Scientist: The target is the cell wall assembly regulator SMI1 from Corynebacterium, possibly a single domain of it: MNGTSTITATLNELEFLMSTIYPPAFMALGDGMALADIQRTVNAYSPVLEKAGVDFPSELVELYHWHNGSNREDIIGPVQLLSLEEALETWRALIDARDTEFPSDDWYYPSWIPFAESWSDSYLCIDAKGVAGGNRGQIVEFNRNRPSRTIQALYMRDWFQQVVDDYALEELTRTHGIPAGEEGEDGLYDYDPEEPPEGPNCHVRFFEAGE

The starting design is a 74-residue minibinder: SAPEEVKKKLEEVLEKVEGRKKYLKENGLEVTDEEIDKVHEEYKDDLMELIKKMGLNVSPRVPRRLIRKMFYQN

Predicted structure:
Amino acid sequence: MNGTSTITATLNELEFLMSTIYPPAFMALGDGMALADIQRTVNAYSPVLEKAGVDFPSELVELYHWHNGSNREDIIGPVQLLSLEEALETWRALIDARDTEFPSDDWYYPSWIPFAESWSDSYLCIDAKGVAGGNRGQIVEFNRNRPSRTIQALYMRDWFQQVVDDYALEELTRTHGIPAGEEGEDGLYDYDPEEPPEGPNCHVRFFEAGE
Amino acid sequence: SAPEEVKKKLEEVLEKVEGRKKYLKENGLEVTDEEIDKVHEEYKDDLMELIKKMGLNVSPRVPRRLIRKMFYQN
């Protein structure tokens, strides 16, 4: 079942590459959380889960067991991983804002659980339900103030694999005198519409809220 | 050794790419996906093997992405 894919091996590969290529991101990673502490923290937000009608994704349990946010340090391009408490509070706030601040019902779906920030007012979310014409587990970039939306991966494992691939590519290019892009430059957003992603789980889709 | 073997293979790929870039420029042609795919097809398995020998566990997309960066570097 696609929604139960483990991501731990990919996260461990990412950590290795961070420590080698971009030590500031590695040094900024919060400690991994014990599973009991994750469950306790999530349980404190049980009204949010109930209102959204979803279970907390196992992918996020694996993520926070691995490391608890990146302490406002960019891990790739402008992307910063939220700690579990930051993610849950952001989620609660987005759900509350849906009825009072957003211009339409499809501006934000409660099943979109944020786990990272990107650019001003943008979040990366895992879709715990599979809404907006996509699947459960898809990774959505959501902007609070703009209608544009991007499906960046079909599954969280694939999203993190793209980050691993970007770090590995940087290592390969630096090792052999091939010009690297600017440090921290948009590996995640280095999407070339003329060179679409390959592989069964590397889909990108653009759409707008209200369409 | 493995580090030297990796360096040698990557230099071979880079020389192939630079040769294609020079040809295209001299004939007023642009780099295309077809040019990238030709080099990728020739080297994809070798590059995946070498990347694995470096201890990197990457998707099969990485060899083509590396070759594309070689084509578009200054």
């Amino acid at each position: 079942m696609n929604g139960t894919s483990t991501i731990t091996a990919t996260l461990n590969e990412l950590e290795f590459l961070m420590s080698t290529i971009y030590p500031p991101a590695f040094m900024a990673l919060g400690d991994g959380m014990a599973l009991a502490d994750i469950q306790r923290t999530v349980n404190a937000y049980s009204p949010v889960l109930e209102k959204a009608g979803v279970d907390f994704p196992s992918e996020l349990v694996e993520l926070y067991h691995w490391h608890n946010g990146s302490n406002r340090e960019d891990i790739i391009g402008p992307v910063q991983l939220l700690s579990l408490e930051e993610a849950l509070e952001t989620w609660r706030a987005l759900i509350d804002a849906r009825d009072t601040e957003f211009p339409s019902d499809d501006w934000y779906y409660p099943s979109w659980i944020p786990f990272a920030e990107s650019w001003s007012d943008s979040y990366l979310c895992i879709d715990a339900k599979g809404v907006a014409g996509g699947n459960r587990g898809q990774i959505v970039e959501f902007n609070r103030n703009r209608p544009s939306r991007t499906i960046q991966a079909l599954y969280m494992r694939d999203w993190f694999q793209q980050v691993v691939d970007d770090y590995a590519l940087e290592e390969l290019t630096r090792t052999h005198g091939i010009p690297a892009g600017e440090e921290g430059e948009d590996g995640l957003y280095d999407y070339d519409p003329e060179e679409p992603p390959e592989g069964p789980n590397c889909h990108v889709r653009f759409f707008e809220a209200g369409e | 050794s493995a580090p030297e073997e990796v360096k040698k293979k990557l230099e071979e790929v880079l020389e192939k790419v630079e040769g294609r870039k020079k040809y295209l420029k001299e004939n007023g042609l642009e780099v295309t996906d077809e040019e990238i795919d030709k080099v990728h097809e020739e080297y994809k398995d070798d590059l995946m093997e070498l990347i694995k020998k470096m201890g990197l566990n990457v998707s099969p997309r990485v060899p083509r992405r590396l070759i594309r960066k070689m084509f578009y570097q200054n």

How does it sit on the target?

Colleague: All the structures and outcomes here are computed, with nothing measured. Binder Leu10, in helix 1, rests on target His176. Binder Ile51 and Met54 in helix 2, and Leu56 in the following loop, gather around target Leu172. Further along that loop, Asn57 and Ser59 hydrogen-bond to target Glu13 and Asp165, respectively. Binder helix 3 lies across target Leu169 and Ile178.

Scientist: Does mutating binder Asn57 to Met and Arg68 to Tyr make the association less stable?

Colleague: Yes, it is predicted to be far less stable. Asn57 hydrogen-bonds to target Glu13 through both backbone and side chain, while Arg68, in helix 3, only grazes target Glu195. Losing the polar loop side chain may hurt, but the variant cannot be placed reliably, and neither mutation can be blamed alone.

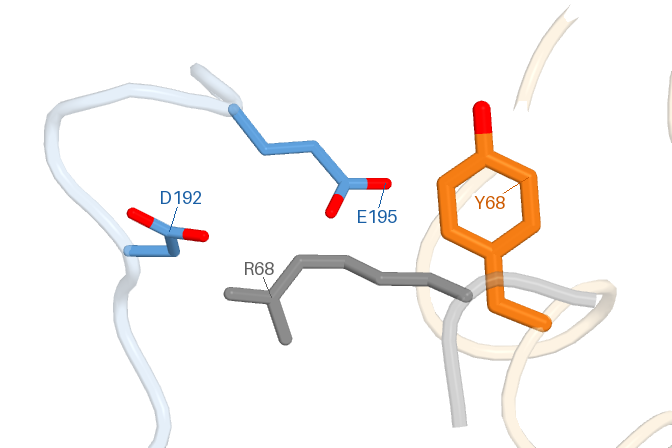
Arg68 to Tyr, overlaid on the earlier pose, with the old side chain gray, the new one orange, and target Asp192 and Glu195 blue. Throughout, dashed lines are the polar contacts of just the one model drawn; some don't hold up in repeat predictions, and the text doesn't count them.

Scientist: Imagine a binder that differs from the start only by Leu56 to Ala. How does its affinity compare?

Colleague: Predicted affinity is far lower, with no dependable binding arrangement. Leucine reaches from the loop to target Leu172, and alanine is probably too short to preserve that hydrophobic contact.

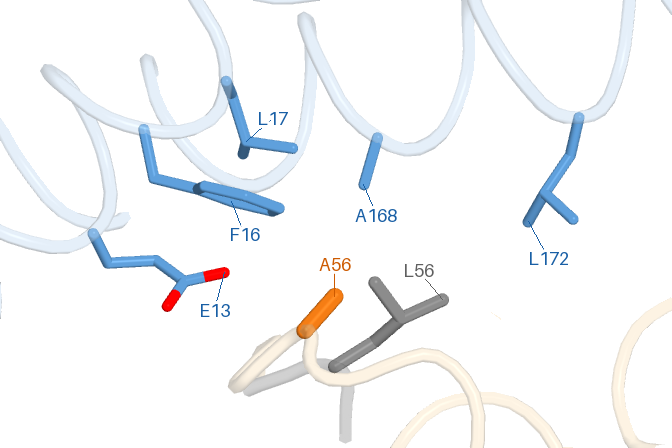
Leu56 to Ala, with target Glu13, Phe16, Leu17, Ala168 and Leu172.

Scientist: What do Val58 to Arg and Arg61 to Lys do to affinity?

Colleague: They sharply reduce predicted affinity. Val58, in the loop, lightly touches target Gln161, Asp165 and Ala168, and Arg61, in helix 3, leans on target Glu198. A long arginine might crowd the loop, or lysine might replace Arg61 poorly, but the variant's placement is too uncertain to tell.

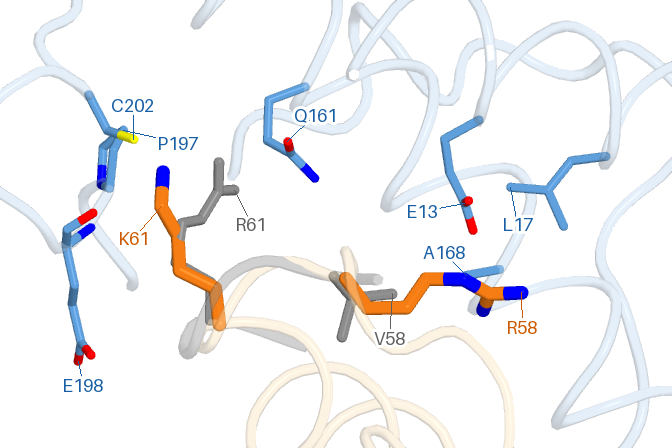
Val58 to Arg and Arg61 to Lys, overlaid on the earlier pose, near target Gln161, Ala168 and Glu198.

Scientist: In which direction does Val6 to Phe push binding?

Colleague: Upward, in the prediction. Valine in helix 1 scarcely reaches target His176, whereas phenylalanine lies against both target His176 and Leu172. The larger ring plausibly covers surface that valine leaves open. Elsewhere, binder Arg68 gains a salt bridge to target Glu185, while binder Met54 and Met70 lose their packing on target Leu172 and Ile178. This becomes the best design so far.

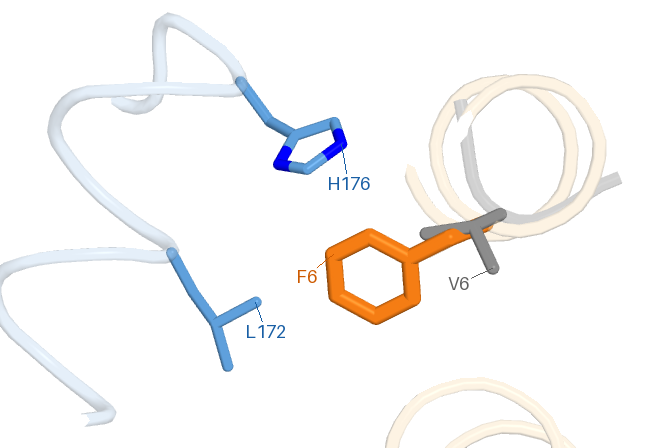
Val6 to Phe, with target Leu172 and His176.

Scientist: With Phe6 kept, how's binding affected by Lys69 to Ile?

Colleague: Predicted binding hardly changes. This helix 3 position trades target Leu169 for target Leu188, and binder Leu66 loses its hold on target Ile178. The changes may offset each other, and Lys69 stays.

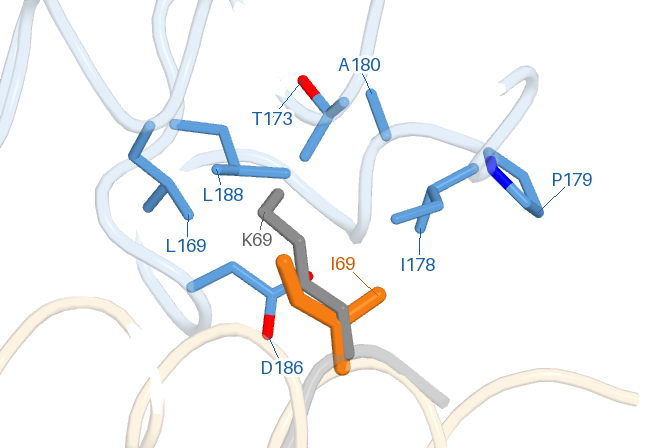
Lys69 to Ile, with target Leu169, Ile178 and Leu188.

Scientist: Are Met54 to Leu and Lys69 to Gly harmful or helpful to the complex?

Colleague: The pair is predicted to be harmful. Either residue at 54 only brushes target Leu172 and His176. Glycine gives up lysine's contact with target Leu169, and binder Arg68 loses its salt bridge. Glycine may also loosen helix 3, though its effect isn't isolated.

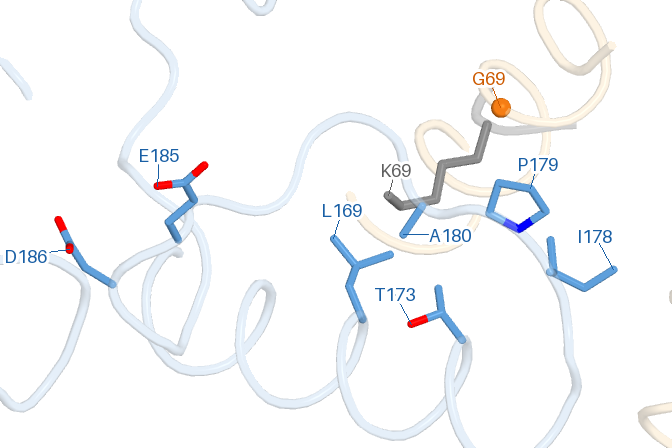
Lys69 to Gly, with target Leu169, Thr173 and Glu185.

Scientist: Do Lys7 to Ser and Arg64 to Tyr make the association less stable?

Colleague: No, it is modelled as more stable. In helix 1, serine hydrogen-bonds to target His176, which lysine only skims. In helix 3, Arg64's faint contact with target Glu198 gives way to a tyrosine lying on target Gly199 and Pro200, a loop surface that should suit a flat ring. Binder Arg68 also switches its salt bridge from target Glu185 to Glu198. Either mutation could supply the gain, and both join Phe6 in the best design so far.

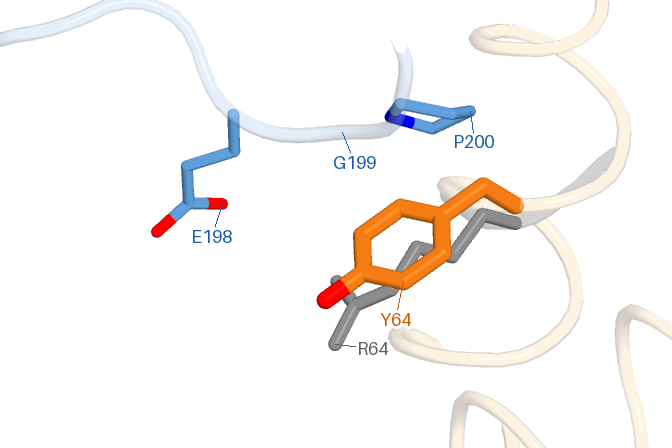
Arg64 to Tyr, with target Glu198, Gly199 and Pro200.

Scientist: Suppose that design differs only by Lys69 to Ile. How does affinity compare now?

Colleague: Expected affinity is comparable. Both side chains rest on target Leu169, suggesting that lysine's hydrocarbon stretch does much the same job as isoleucine. Binder Leu10 picks up target His176 without evident benefit, so Lys69 remains.

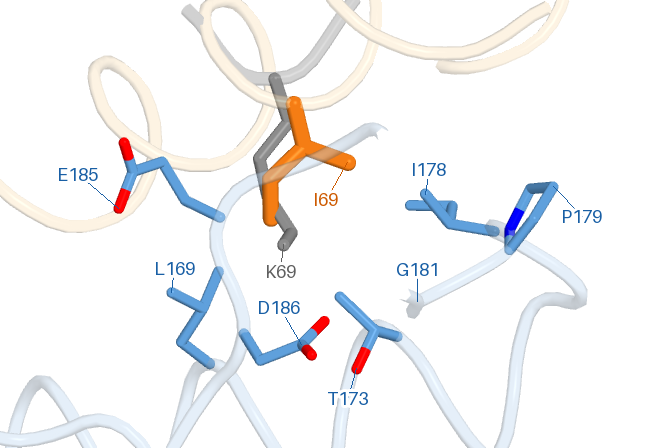
Lys69 to Ile, with target Leu169, Thr173 and Asp186.

Scientist: What do Ser59 to His and Arg65 to Asn do to affinity?

Colleague: They greatly reduce computed affinity. Histidine keeps the backbone hydrogen bond to target Asp165 but loses the one from serine's hydroxyl. In helix 3, asparagine gives up arginine's salt bridge to target Asp166 and most of its contact with target Leu169. The binder shifts, and its Asn57 loses both hydrogen bonds to target Glu13, so the damage seems to spread beyond the mutated sites.

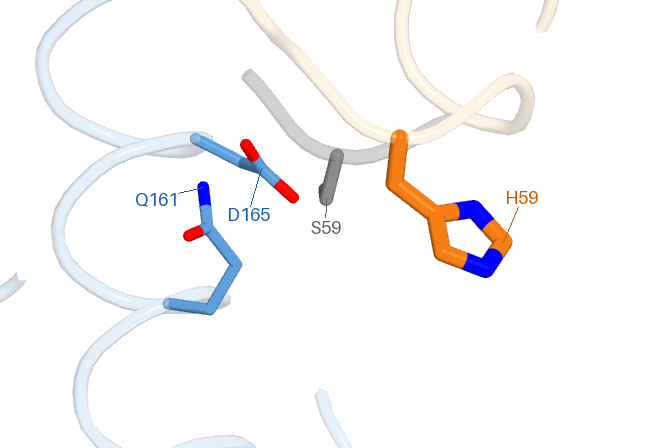
Ser59 to His, with target Gln161 and Asp165.

Scientist: Which way do Asn57 to Tyr and Ser59 to Leu push binding?

Colleague: Steeply downward, by prediction, leaving no trustworthy pose. The original small, polar residues hydrogen-bond to target Glu13, Gln161 and Asp165. Two bulky replacements probably cannot reproduce that close fit.

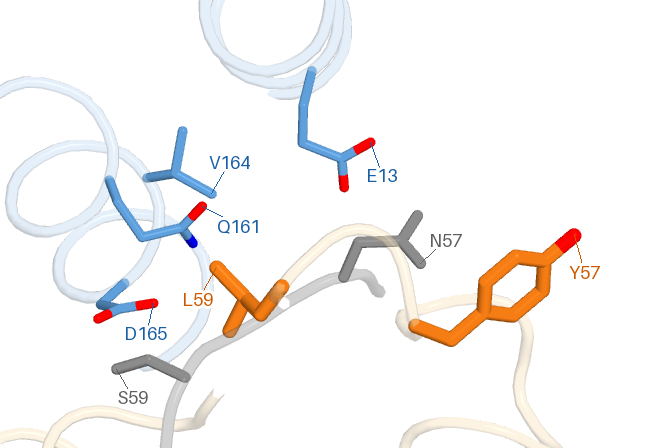
Asn57 to Tyr and Ser59 to Leu, overlaid on the earlier pose, with target Glu13, Gln161, Val164 and Asp165.

Scientist: How's binding affected by Gln73 to Tyr?

Colleague: It isn't, really, in the prediction. Near the binder's C-terminus, both residues sit against target Pro179. The ring apparently adds little, and Gln73 stays.

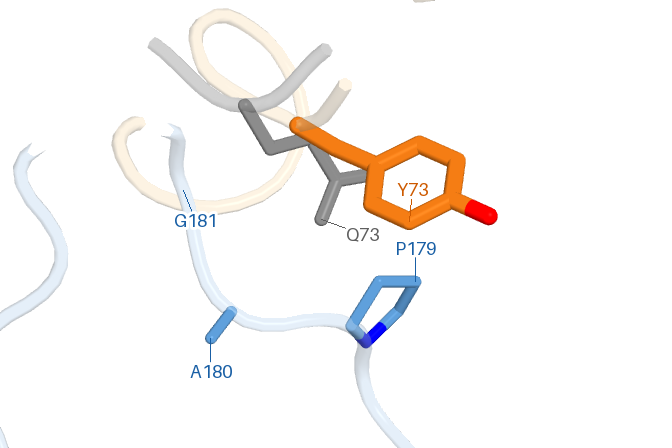
Gln73 to Tyr, with target Pro179, Ala180 and Gly181.

Scientist: Are Asn57 to Thr and Leu66 to Ile harmful or helpful?

Colleague: Neither, as the pair is predicted to be roughly neutral. Threonine keeps a backbone hydrogen bond to target Glu13 but drops asparagine's other contacts. In helix 3, isoleucine covers target Leu169 and Ile178 as leucine does. This suggests Asn57's side-chain bond is dispensable when the backbone stays in place. Neither mutation is kept.

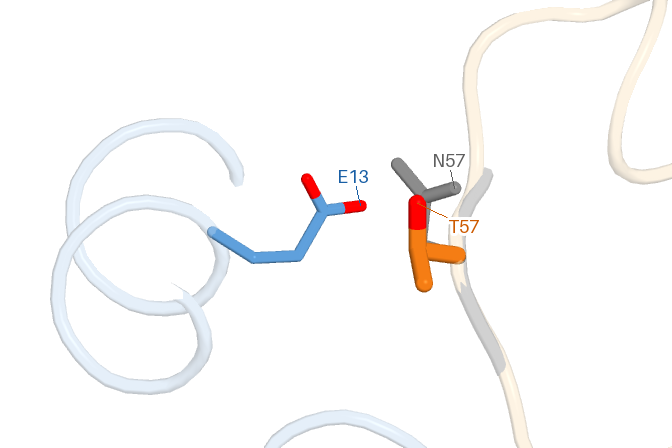
Asn57 to Thr, with target Glu13.

Scientist: Do Phe6 to Lys and Val58 to Leu make the association less stable?

Colleague: Yes, predicted stability falls a long way. Lysine replaces the ring on target Leu172 and His176 with a flexible, charged chain, and leucine adds bulk where valine just touches the target helix. Either could hurt, and there is no reliable structure to distinguish them.

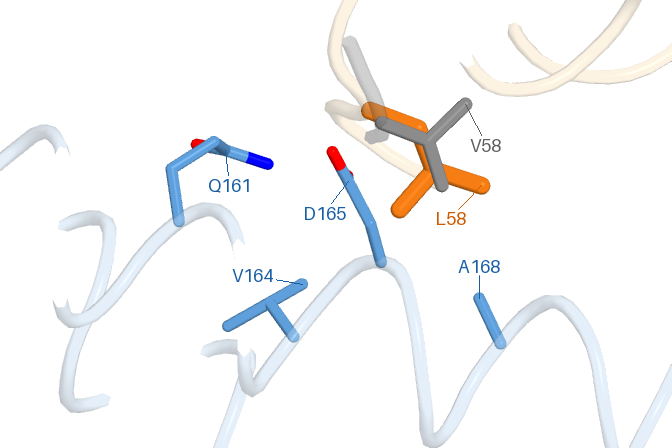
Val58 to Leu, with target Gln161, Val164, Asp165 and Ala168.

Scientist: Imagine the best design so far with just Leu56 to Ile and Gln73 to Met. How does its affinity compare?

Colleague: Modelled affinity is lower. Isoleucine only grazes target Leu172, perhaps because branching nearer the backbone gives it the wrong shape. Methionine keeps target Pro179 and adds target Ile178, while binder Leu10 moves from that isoleucine to target His176. Poorer packing at 56 is a likely cause, though not isolated.

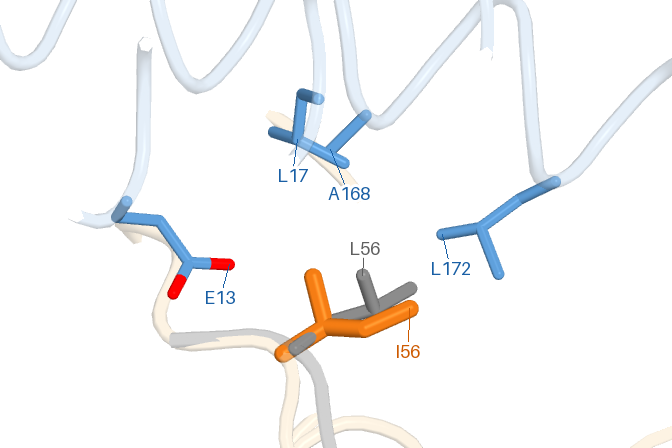
Leu56 to Ile, with target Glu13, Leu17, Ala168 and Leu172.

Scientist: What does Leu56 to Asp do to affinity?

Colleague: It reduces predicted affinity severely. Leucine's contact with target Leu172 disappears, and a negative charge lands near target Glu13 and Glu171, where it is probably repelled. Binder Asn57 also loses its side-chain bond to target Glu13.

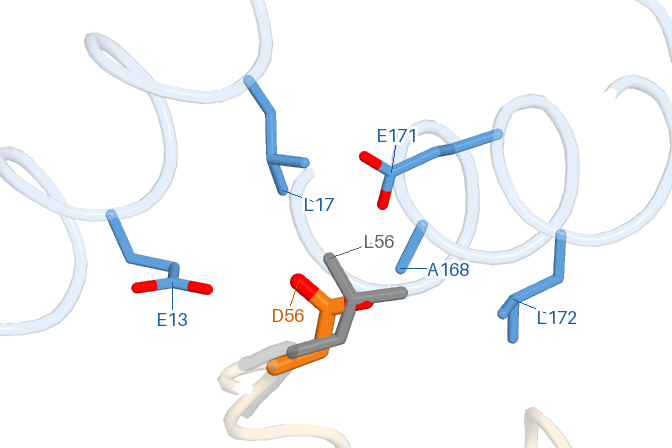
Leu56 to Asp, with target Glu13, Glu171 and Leu172.

Scientist: In which direction do Ser59 to Thr and Arg65 to Met push binding?

Colleague: Predicted binding goes up. Threonine preserves both of serine's hydrogen bonds to target Asp165 and adds packing against target Gln161 and Asp165, presumably through its extra methyl group. Methionine loses the salt bridge to target Asp166 but, unlike asparagine earlier, stays against target Leu169. Nonpolar reach may therefore matter more than charge at 65. The credit belongs to the pair, and both are carried forward.

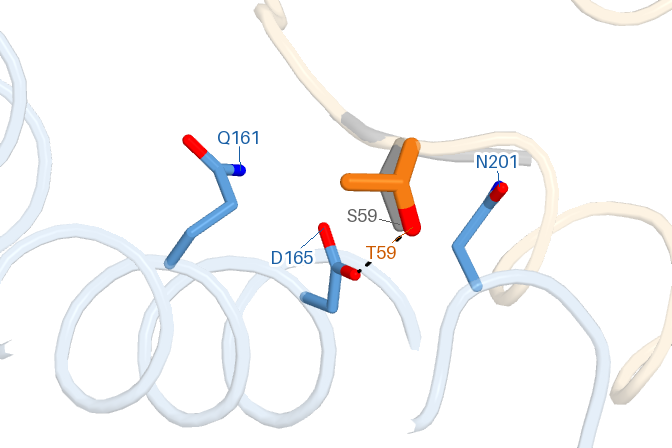
Ser59 to Thr, with target Gln161, Asp165 and Asn201.

Scientist: How's binding affected by Pro3 to Ser and Arg68 to His?

Colleague: Computed binding is about the same. Either residue at 3, in helix 1, hardly meets target His176. Histidine loses the salt bridge to target Glu198, and binder Arg61 loses its bond to that residue's backbone. The contacts don't explain why this costs so little. Neither mutation is retained.

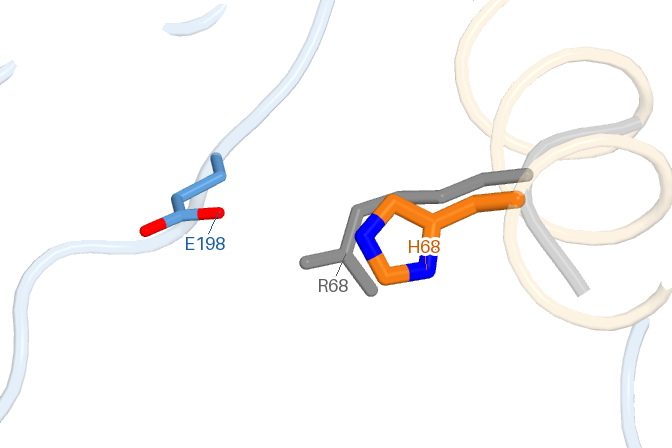
Arg68 to His, with target Glu198.

Scientist: Is Gln73 to Ser harmful or helpful?

Colleague: Neither, according to the prediction. Serine touches target Pro179 as glutamine and tyrosine do, so size seems unimportant here. Gln73 stays.

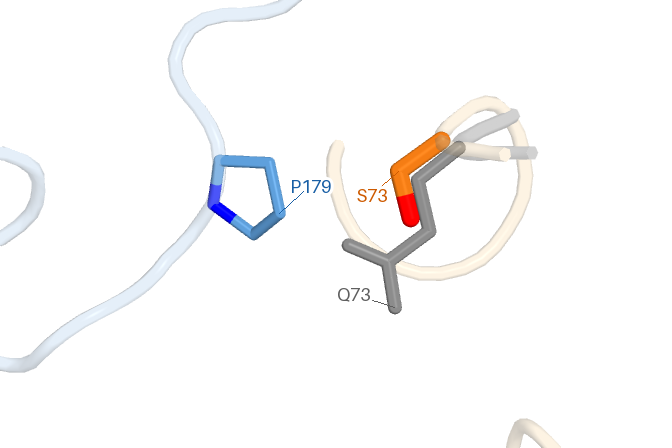
Gln73 to Ser, with target Pro179.

Scientist: Which design is best overall?

Colleague: The one combining Val6 to Phe, Lys7 to Ser, Ser59 to Thr, Arg64 to Tyr and Arg65 to Met. It is predicted to bind far better than the start, with a confidently modelled interface.

Its sequence is: SAPEEFSKKLEEVLEKVEGRKKYLKENGLEVTDEEIDKVHEEYKDDLMELIKKMGLNVTPRVPYMLIRKMFYQN

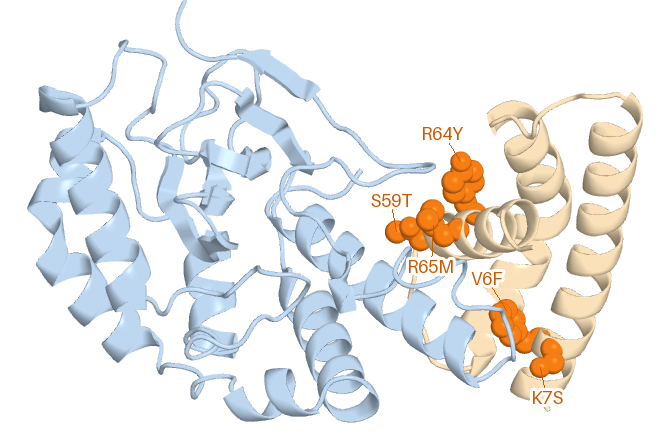
The final complex, with the target pale blue, the binder pale orange, and side chains that differ from the start as orange spheres.

Scientist: So what does this target want from a binder?

Colleague: The predictions favor a closely fitted binder loop: leucine at 56 against target Leu172, a compact residue at 57 whose backbone bonds to target Glu13, and a small hydroxyl-bearing side chain at 59 for target Asp165. Around it, they favor an aromatic ring at binder position 6 over target Leu172 and His176, and nonpolar contact from binder positions 65 and 66 to target Leu169. Binder Ser7 and Tyr64 are favored as a pair, meeting target His176 and the target's Gly199 and Pro200, respectively.

Binder positions 68, 69 and 73 tolerate some substitutions without predicted gain. The predictions argue against shortening position 56 or making it acidic. Less certainly, because the mutations come in pairs, they also disfavor isoleucine at 56, bulky replacements at 57 through 59, lysine at 6, a short polar residue at 65 and glycine at 69.